The target is the NTP pyrophosphohydrolase MazG putative catalytic core domain-containing protein.

Target sequence: MVVKPSERWRERVAEEARGLAAGTVDPSCAWAVELFPEPMLTATDAVLAAFDAEVGELREPSDARGFEAVERVVRSLNRVNEEFGGAAYETEEREELCAYIDGVLSWHGLDVAALAARRGLGRHEITDRWRDW

Starting nanobody, numbered sequentially along the chain: QWQLVESGGGLVQAGGSLRLSCTASGRTVSNARMGWYRQTAGNEREWVAFIFSGGITVYADSVKGRFTISRDNAKNTVYLQMNSLKPEDTAVYYCARIPPPRRRGRGENYWGQGTPVTVSS

Modelled complex:
């Protein structure tokens, strides 16, 4: 089971919000409540859940079918990013999302390094072609 | 770059109200992290109310329910509405722009000159 990064982000927001309400967190040090509005987290959750379900339904996936699933999730995340201003996902969020995509493929039995290598890509490059974030 | 000018302070009796204004020039307040702080003699400046770029507001326990921070983008101004004032609210009040602490921060902290508020019993 691969944990969605949007779930961790939501937990970070809740923890920060509790600290702000309790006076134990200085607002000058807070950032999560600005970066992760709940509608953006919900949209991200839905995209990531759909990707996990899609990959889980693959039977003897060819490389092409694996990359089609990656293209779909990446393009769906492009749309979420644009809906929330075009800079909703920053460097850390990008890294976590890419790790999730890799992790879901691996969890469902794909050899991501080999899949990437057959296309002349490094493992970390499997999303690059389509990613706007 | 950022210039912040506070106004609206003064002398008021306990139970009264004041509205502080912070007008910015050089930059817009519309997407800025802005806060109100206060300082009494011999003490460190303490935060009072804060408004994040997305409009979320937070308040120190000592002022919750009595103070309201707000933003008027057309006037490039941040307000602090202070109701039910108490003598312990006596302080110099400062408006501030505080960028995020993460590596993607937006530059330096900016402070206004301060506006004194005295609440008499």
């Amino acid at each position: 089971m691969v944990v969605k990064p949007s779930e961790r982000w939501r937990e970070r927001v809740a923890e920060e919000a509790r600290g702000l309400a309790a006076g134990t967190v200085d607002p000058s040090c807070a950032w999560a409540v600005e970066l992760f509005p709940e509608p953006m987290l919900t949209a991200t959750d839905a995209v990531l859940a759909a990707f996990d379900a899609e990959v889980g339904e693959l039977r003897e996936p060819s490389d092409a079918r694996g990359f089609e699933a990656v293209e779909r999730v990446v393009r769906s995340l492009n749309r979420v990013n644009e809906e929330f201003g075009g800079a909703a996902y920053e460097t850390e969020e990008r890294e976590e999302l890419c790790a999730y995509i890799d992790g879901v493929l691996s969890w469902h039995g794909l050899d991501v390094a080999a899949l990437a290598a057959r296309r002349g890509l490094g493992r970390h490059e499997i999303t690059d072609r389509w990613r706007d974030w | 770059q950022w210039q912040l000018v506070e106004s609206g302070g003064g002398l008021v009796q306990a139970g009264g109200s004041l509205r502080l204004s912070c007008t910015a020039s050089g930059r817009t307040v519309s997407n800025a992290r802005m806060g109100w702080y206060r300082q009494t003699a011999g003490n460190e400046r303490e935060w009072v109310a804060f408004i994040f770029s997305g409009g979320i507001t937070v308040y120190a326990d000592s002022v919750k329910g009595r103070f309201t921070i707000s933003r008027d983008n057309a006037k490039n101004t941040v307000y602090l509405q202070m109701n039910s004032l108490k003598p312990e609210d006596t302080a110099v009040y400062y408006c501030a722009r505080i960028p995020p602490p993460r590596r993607r921060g937006r530059g330096e902290n900016y402070w206004g000159q301060g506006t004194p508020v005295t609440v008499s019993s």

All structures and outcomes described here are computed predictions, and none has been confirmed by experiment.

The first candidate changes binder Phe52 to Leu in CDR2 and Pro101 to Asp in CDR3. In the starting design, Phe52 lies against target Leu20, Pro27, Ala30, Val33 and Glu34, while Pro101 rests on target Cys29. Predicted binding is weaker than for the starting design. No reliable binding pose emerges, but leucine may cover this largely nonpolar patch less fully than an aromatic ring.

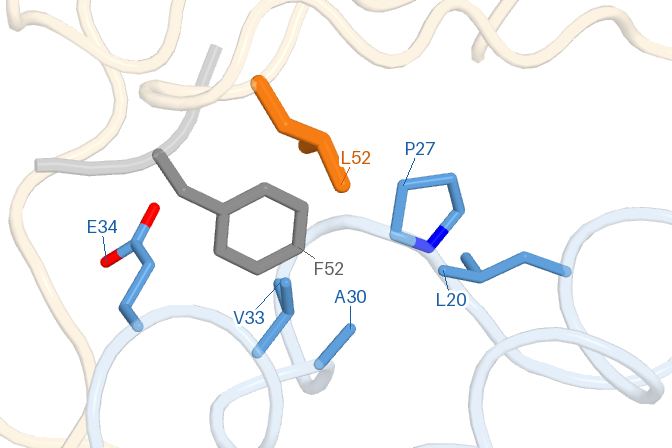
Binder Phe52 to Leu beside target Leu20, Pro27, Ala30, Val33 and Glu34, with the old side chain gray, the new one orange and target residues blue. These views use one predicted model apiece and draw its polar contacts as dashes; the text follows the consensus of the predictions, so the two can differ.

The next candidate combines Arg33 to His in CDR1 with Ile98 to Trp and Arg104 to Lys in CDR3. Binder Arg33 hydrogen-bonds to the backbone of target Pro27, Ser28 and Ala30 and forms a salt bridge with Glu34. Binder Ile98 contacts target Ser28, and Arg104 has no consistent partner. Together the mutations are predicted to destabilize the complex. The new contacts are uncertain, although histidine probably lacks the reach and charge to replace arginine.

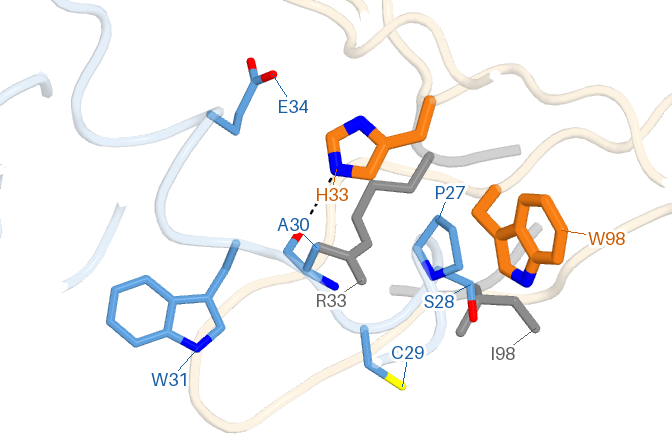
Arg33 to His and Ile98 to Trp, with target Pro27 through Trp31 and Glu34.

Phe52 to Asn is paired with Arg102 to Val. Binder Phe52 covers the patch around target Ala30, and Arg102, in CDR3, lies against target Trp31 while forming salt bridges with Glu92 and Glu93. The modelled interaction gets weaker. The binder cannot be placed with confidence; loss of nonpolar surface, of charge pairing or of both could be responsible.

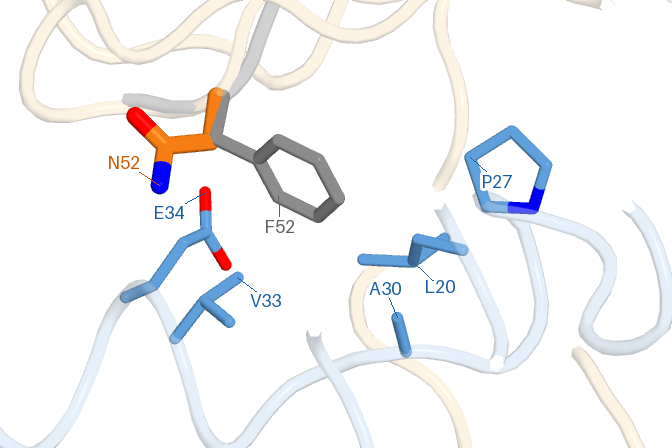
Phe52 to Asn, overlaid on the earlier pose, with target Leu20, Pro27, Ala30, Val33 and Glu34.

Another candidate carries Ile56 to Leu in CDR2, with Pro99 to Ala and Asn109 to Asp in CDR3. Binder Ile56 sits against target Val33, Pro99 grazes target Ser28, and Asn109 makes no lasting contact. Predicted binding is improved, and this becomes the best design so far, with all three mutations carried forward. Leu56 still meets target Val33, while Ala99 and Asp109 have no regular partners, so the contacts do not explain the gain.

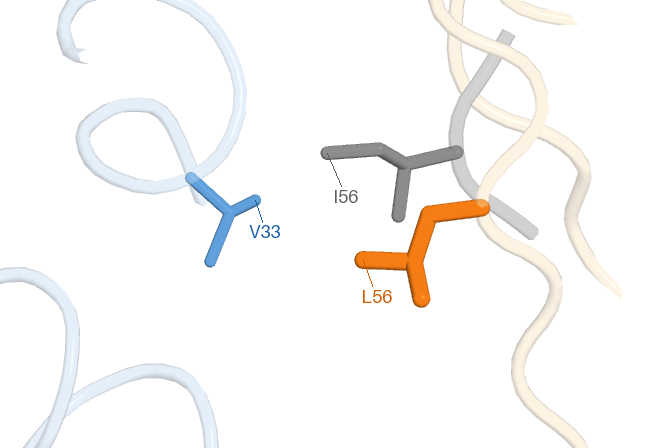
Ile56 to Leu next to target Val33.

On this background, Phe50 to Ser and Phe52 to His replace two CDR2 rings that both contact target Pro27, with Phe52 also covering the surrounding patch. Predicted binding is reduced. The binder shifts: Ser50 makes no sustained contact, and His52 retains only target Pro27. Binder Arg33 and Leu56 find additional packing, but framework Trp47 leaves target Pro27 and framework Lys64 loses its hydrogen bond to the backbone of target Ala21. The phenylalanines probably help seat the binder.

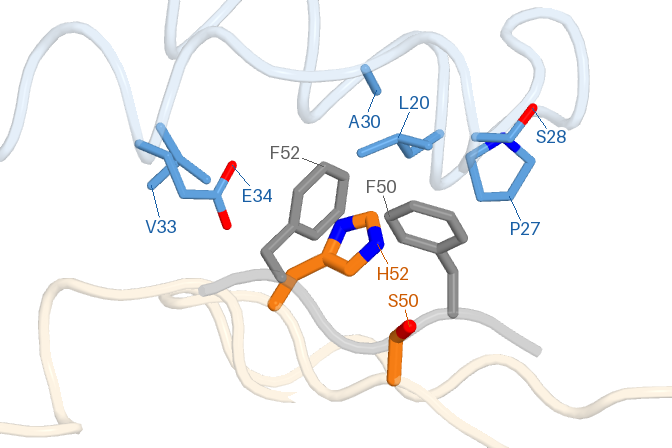
Phe50 to Ser and Phe52 to His, with target Leu20, Pro27, Ser28, Ala30, Val33 and Glu34.

Phe50 to Gln, Ile98 to Leu and Arg104 to Thr come next. In the best design so far, the original residues respectively meet target Pro27, contact Ser28 and brush Glu90. The modelled interaction gets much weaker. Without a dependable pose the cause is unclear, though polar glutamine may be a poor substitute for a ring lying against proline.

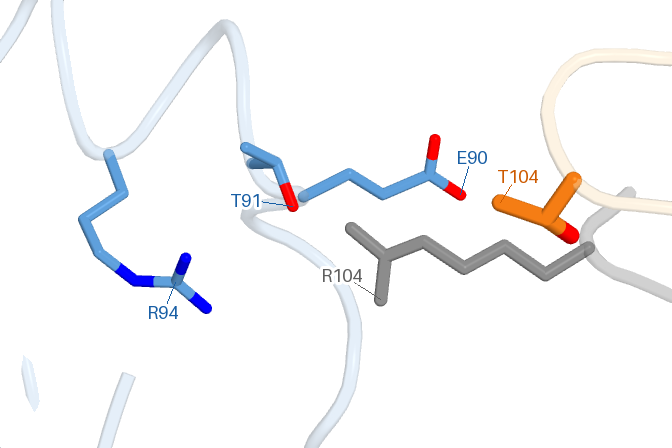
Arg104 to Thr near target Glu90, Thr91 and Arg94.

Arg33 to Tyr and Ile98 to Tyr alter the binder residue that bonds to the target backbone and Glu34, along with the one resting on target Ser28. This pair is predicted to destabilize the complex severely. Neither tyrosine can be positioned reliably. As with the earlier histidine and tryptophan, rings at these positions may disrupt the arginine's hydrogen-bond network or crowd the target.

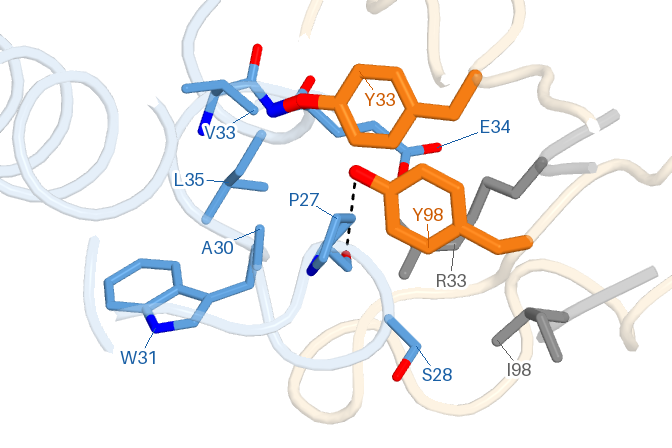
Arg33 to Tyr and Ile98 to Tyr, with target residues including Pro27, Ser28, Ala30 and Glu34.

The following candidate introduces Gly55 to Asp in CDR2 and Pro100 to Ser in CDR3. Neither original residue has a persistent target contact. Predicted binding is much stronger, and both mutations join the best design so far. Asp55 has no steady partner and Ser100 only skims target Trp31, but binder Arg102 now packs against target Glu90, and the backbones of binder Arg103 and Arg104 hydrogen-bond to that glutamate. Removing the proline may let CDR3 settle there, although the two mutations' effects cannot be separated.

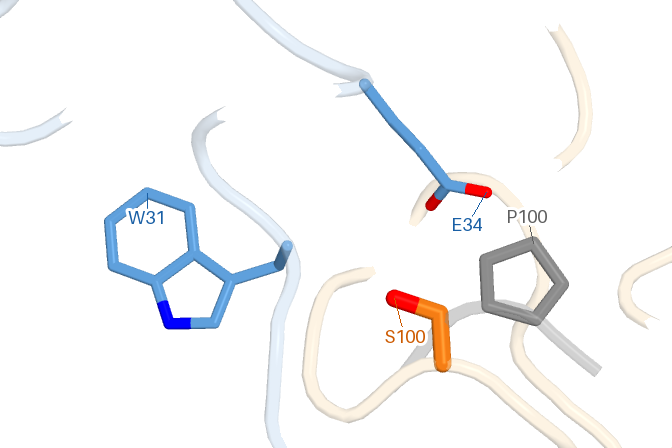
Pro100 to Ser beside target Trp31 and Glu34.

Further along CDR3, Gly105 to Ser and Arg106 to Ser replace residues that make no regular contact with the target. The result is weaker predicted binding. Ser105 lightly touches target Glu90, but the Arg102 packing and the backbone hydrogen bonds just gained there disappear. The loop may depend on glycine's flexibility, or on arginine's positive charge near an acidic surface.

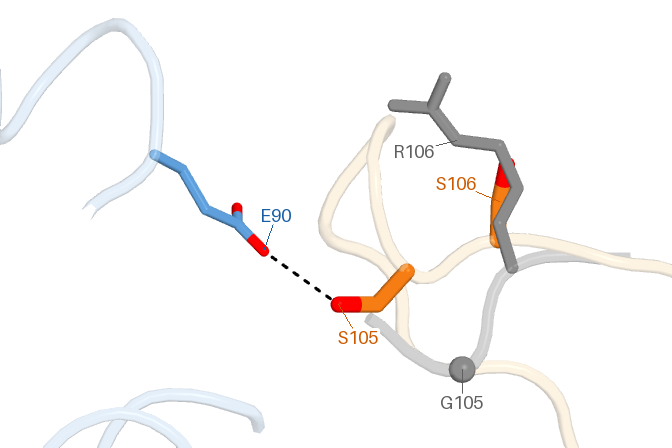
Gly105 to Ser and Arg106 to Ser, with target Glu90.

Phe52 to Val is then combined with Arg102 to Lys. Binder Phe52 occupies the nonpolar patch, while Arg102 now lies against target Trp31 and forms salt bridges with Glu90, Glu92 and Glu93. Predicted binding is greatly reduced, and no trustworthy pose is found. Valine offers less surface than phenylalanine, and lysine, though positive, may not span the carboxylates as arginine's broad guanidinium group does.

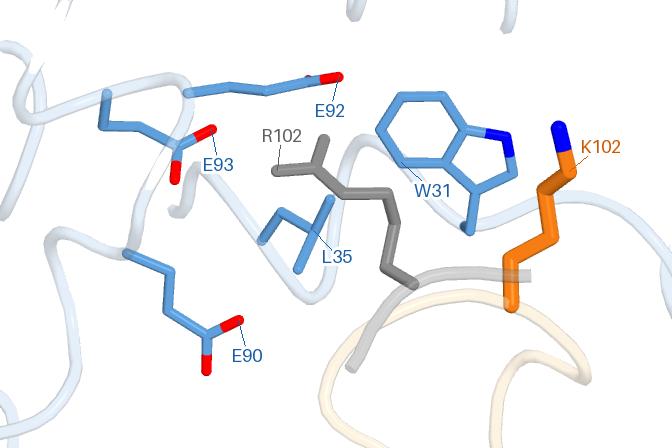
Arg102 to Lys among target Trp31, Leu35, Glu90, Glu92 and Glu93.

A further candidate makes the mutations Ser53 to Met, Pro101 to Glu and Arg103 to Trp. Binder Ser53, in CDR2, hydrogen-bonds to target Glu34 through both backbone and side chain. Pro101 contacts target Cys29 and Trp31, and the Arg103 backbone bonds to target Glu90. The modelled interaction becomes far weaker. Met53 and Glu101 only graze target Glu34 and Cys29, respectively, and Trp103 rests on target Leu35 instead of bonding to Glu90. The new packing apparently fails to offset the lost interactions.

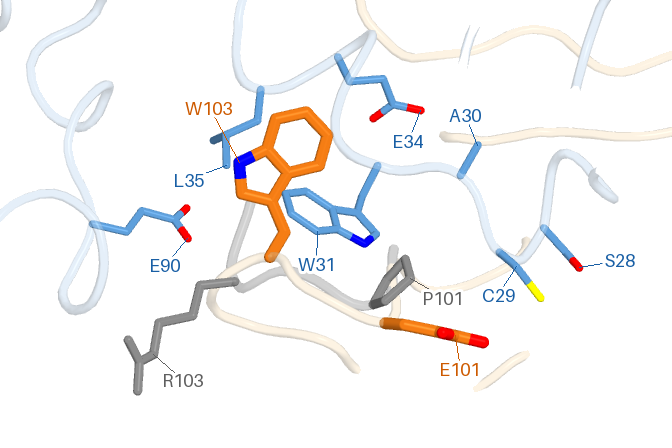
Pro101 to Glu and Arg103 to Trp, with target residues including Cys29, Trp31, Leu35 and Glu90.

Phe52 to Ile and Arg102 to Met place aliphatic side chains at the binder positions facing the target's nonpolar patch and its glutamate cluster, respectively. They are predicted to destabilize the complex markedly. The binding geometry is unresolved, but methionine cannot form salt bridges, and isoleucine may share the shortcomings of leucine and valine at position 52.

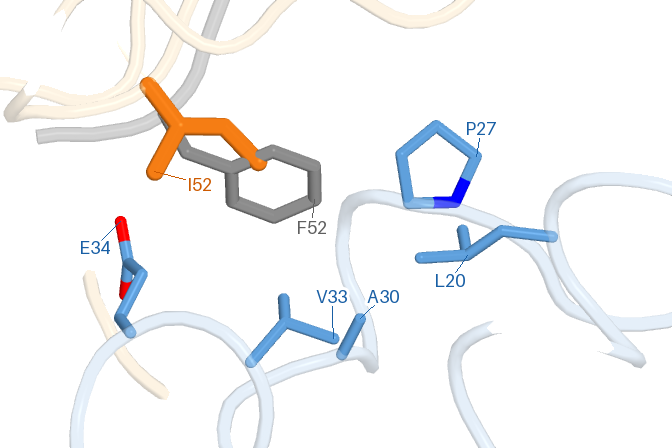
Phe52 to Ile, superimposed on the earlier pose, with target Leu20, Pro27, Ala30, Val33 and Glu34.

Ser53 to Asn and Arg102 to Ile change the binder's partners for target Glu34 and for Trp31 and the glutamate cluster. Predicted binding is much weaker. Asn53 keeps only the backbone hydrogen bond to target Glu34. Ile102 still meets target Trp31 but makes no salt bridges, and binder Arg103 and Arg104 lose their bonds to target Glu90. Packing against the tryptophan therefore seems insufficient without the polar interactions.

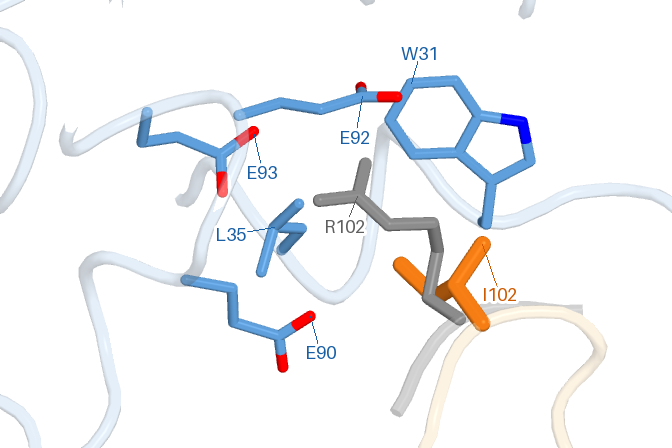
Arg102 to Ile, with target Trp31, Leu35, Glu90, Glu92 and Glu93.

Within CDR2, the next candidate carries Phe52 to Lys, Ser53 to Arg and Leu56 to Val. The original residues respectively cover the target's nonpolar patch, bond to its Glu34 and lean on its Val33. Predicted binding is sharply reduced, with no well-defined pose. Although target Glu34 is nearby, long cationic side chains may fit this site less well than a ring and a small hydroxyl group.

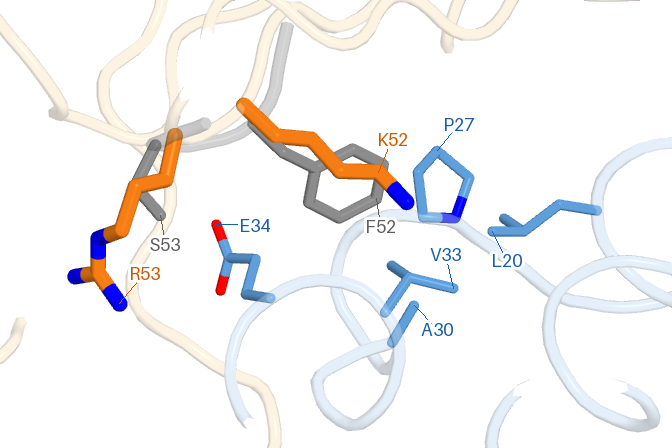
Phe52 to Lys and Ser53 to Arg, overlaid on the earlier pose, with target Leu20, Pro27, Ala30, Val33 and Glu34.

In CDR3, Ala99 to Pro accompanies Ser100 to Ile and Gly105 to Asp. Binder Ala99 and Ser100 make glancing contact with target Ser28 and Trp31, respectively, and Gly105 has no stable partner. The modelled interaction gets far weaker. Ile100 packs against target Trp31 and Glu34, while Pro99 and Asp105 make no lasting contact. Binder Phe50 gains target Ser28 and Arg103 forms a salt bridge with target Glu90, but Arg102 loses that glutamate and Arg33 loses its bond to the target Ser28 backbone. The added contacts may displace more valuable ones.

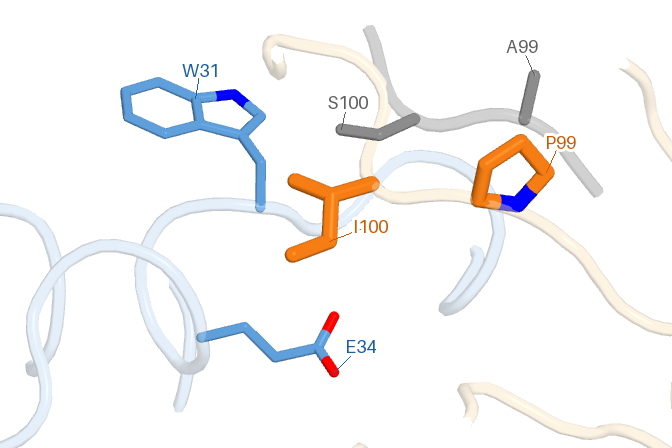
Ser100 to Ile and Ala99 to Pro, with target Trp31 and Glu34.

Phe52 to Met, Ala99 to Gln and Arg103 to His replace binder residues that cover the nonpolar patch, brush target Ser28 and bond to target Glu90, respectively. The combination is predicted to destabilize the complex substantially. The binder moves, bringing Met52 against target Phe84. Gln99 grazes target Ala87 and Glu90, and His103 grazes Glu90, which loses its packing with binder Arg102 and its bond to Arg104. The shift again suggests that Phe52 helps fix the binder's orientation.

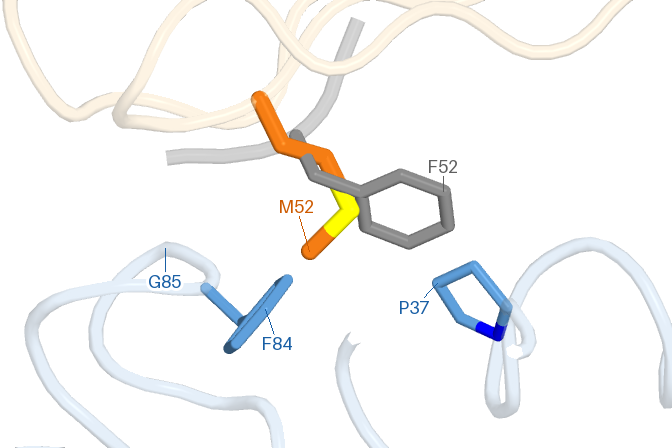
Phe52 to Met, with the old binder superimposed on the new pose, near target Pro37, Phe84 and Gly85.

Gly54 to Asn is tested with two reversions, Asp55 to Gly and Ala99 to Pro. Binder Gly54 and Asp55 have no consistent contacts, and Ala99 just reaches target Ser28. Predicted binding is weaker than for the best design so far. Asn54 skims target Val33 and Glu34, Pro99 brushes target Ser28, and binder Phe50 gains packing there. However, target Glu90 loses its packing with binder Arg102 and its backbone bonds from Arg103 and Arg104, which suggests an indirect effect on how CDR3 sits.

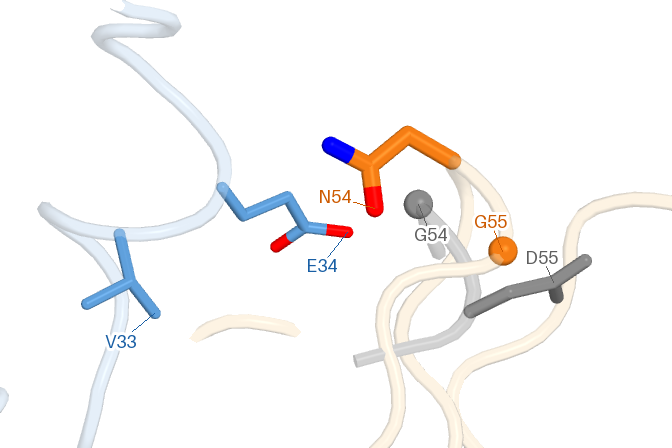
Gly54 to Asn and Asp55 to Gly, with target Val33 and Glu34.

The best design overall carries Gly55 to Asp, Ile56 to Leu, Pro99 to Ala, Pro100 to Ser and Asn109 to Asp. Its predicted binding is much stronger than that of the starting design, and its interface is modelled with moderate confidence.

Final sequence: QWQLVESGGGLVQAGGSLRLSCTASGRTVSNARMGWYRQTAGNEREWVAFIFSGDLTVYADSVKGRFTISRDNAKNTVYLQMNSLKPEDTAVYYCARIASPRRRGRGEDYWGQGTPVTVSS

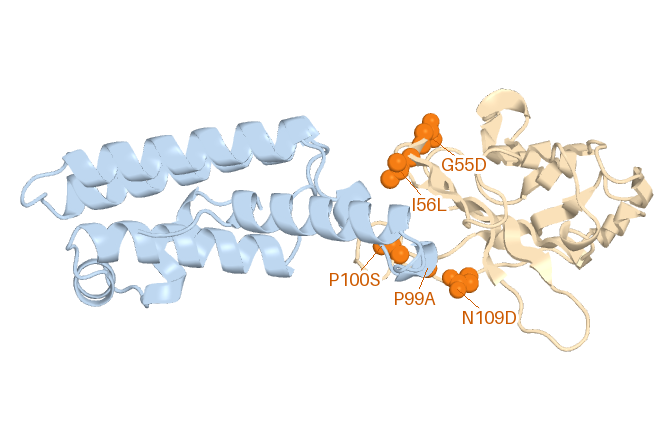
The whole final complex, with the target pale blue, the binder pale orange and side chains that differ from the start as orange spheres.

Against this target, the predictions favor a binder that engages both a nonpolar patch and an acidic cluster. The patch, formed by target Leu20, Pro27, Ala30 and Val33, suits the binder's aromatic Trp47, Phe50 and Phe52, supported by aliphatic Leu56 and Val58. Around it, binder Arg33 supplies a long, positive hydrogen-bond donor for the target backbone and Glu34, Ser53 offers that glutamate a small hydroxyl group, and Lys64 reaches the backbone of target Ala21. Binder Ile98 and Pro101 add compact packing against target Ser28, Cys29 and Trp31.

At the cluster of target Glu90, Glu92 and Glu93, the predictions favor arginine at binder position 102 and a CDR3 shape that presents the backbone of positions 103 and 104 to Glu90, as seen with small residues at 99, 100 and 105. They disfavor designs that replace Phe52 or Arg102, even conservatively, put polar residues at 50 or rings at 33 and 98, enlarge Ser53, or gain packing at the expense of these polar contacts. Because every candidate combines mutations, the preference at each position remains an inference.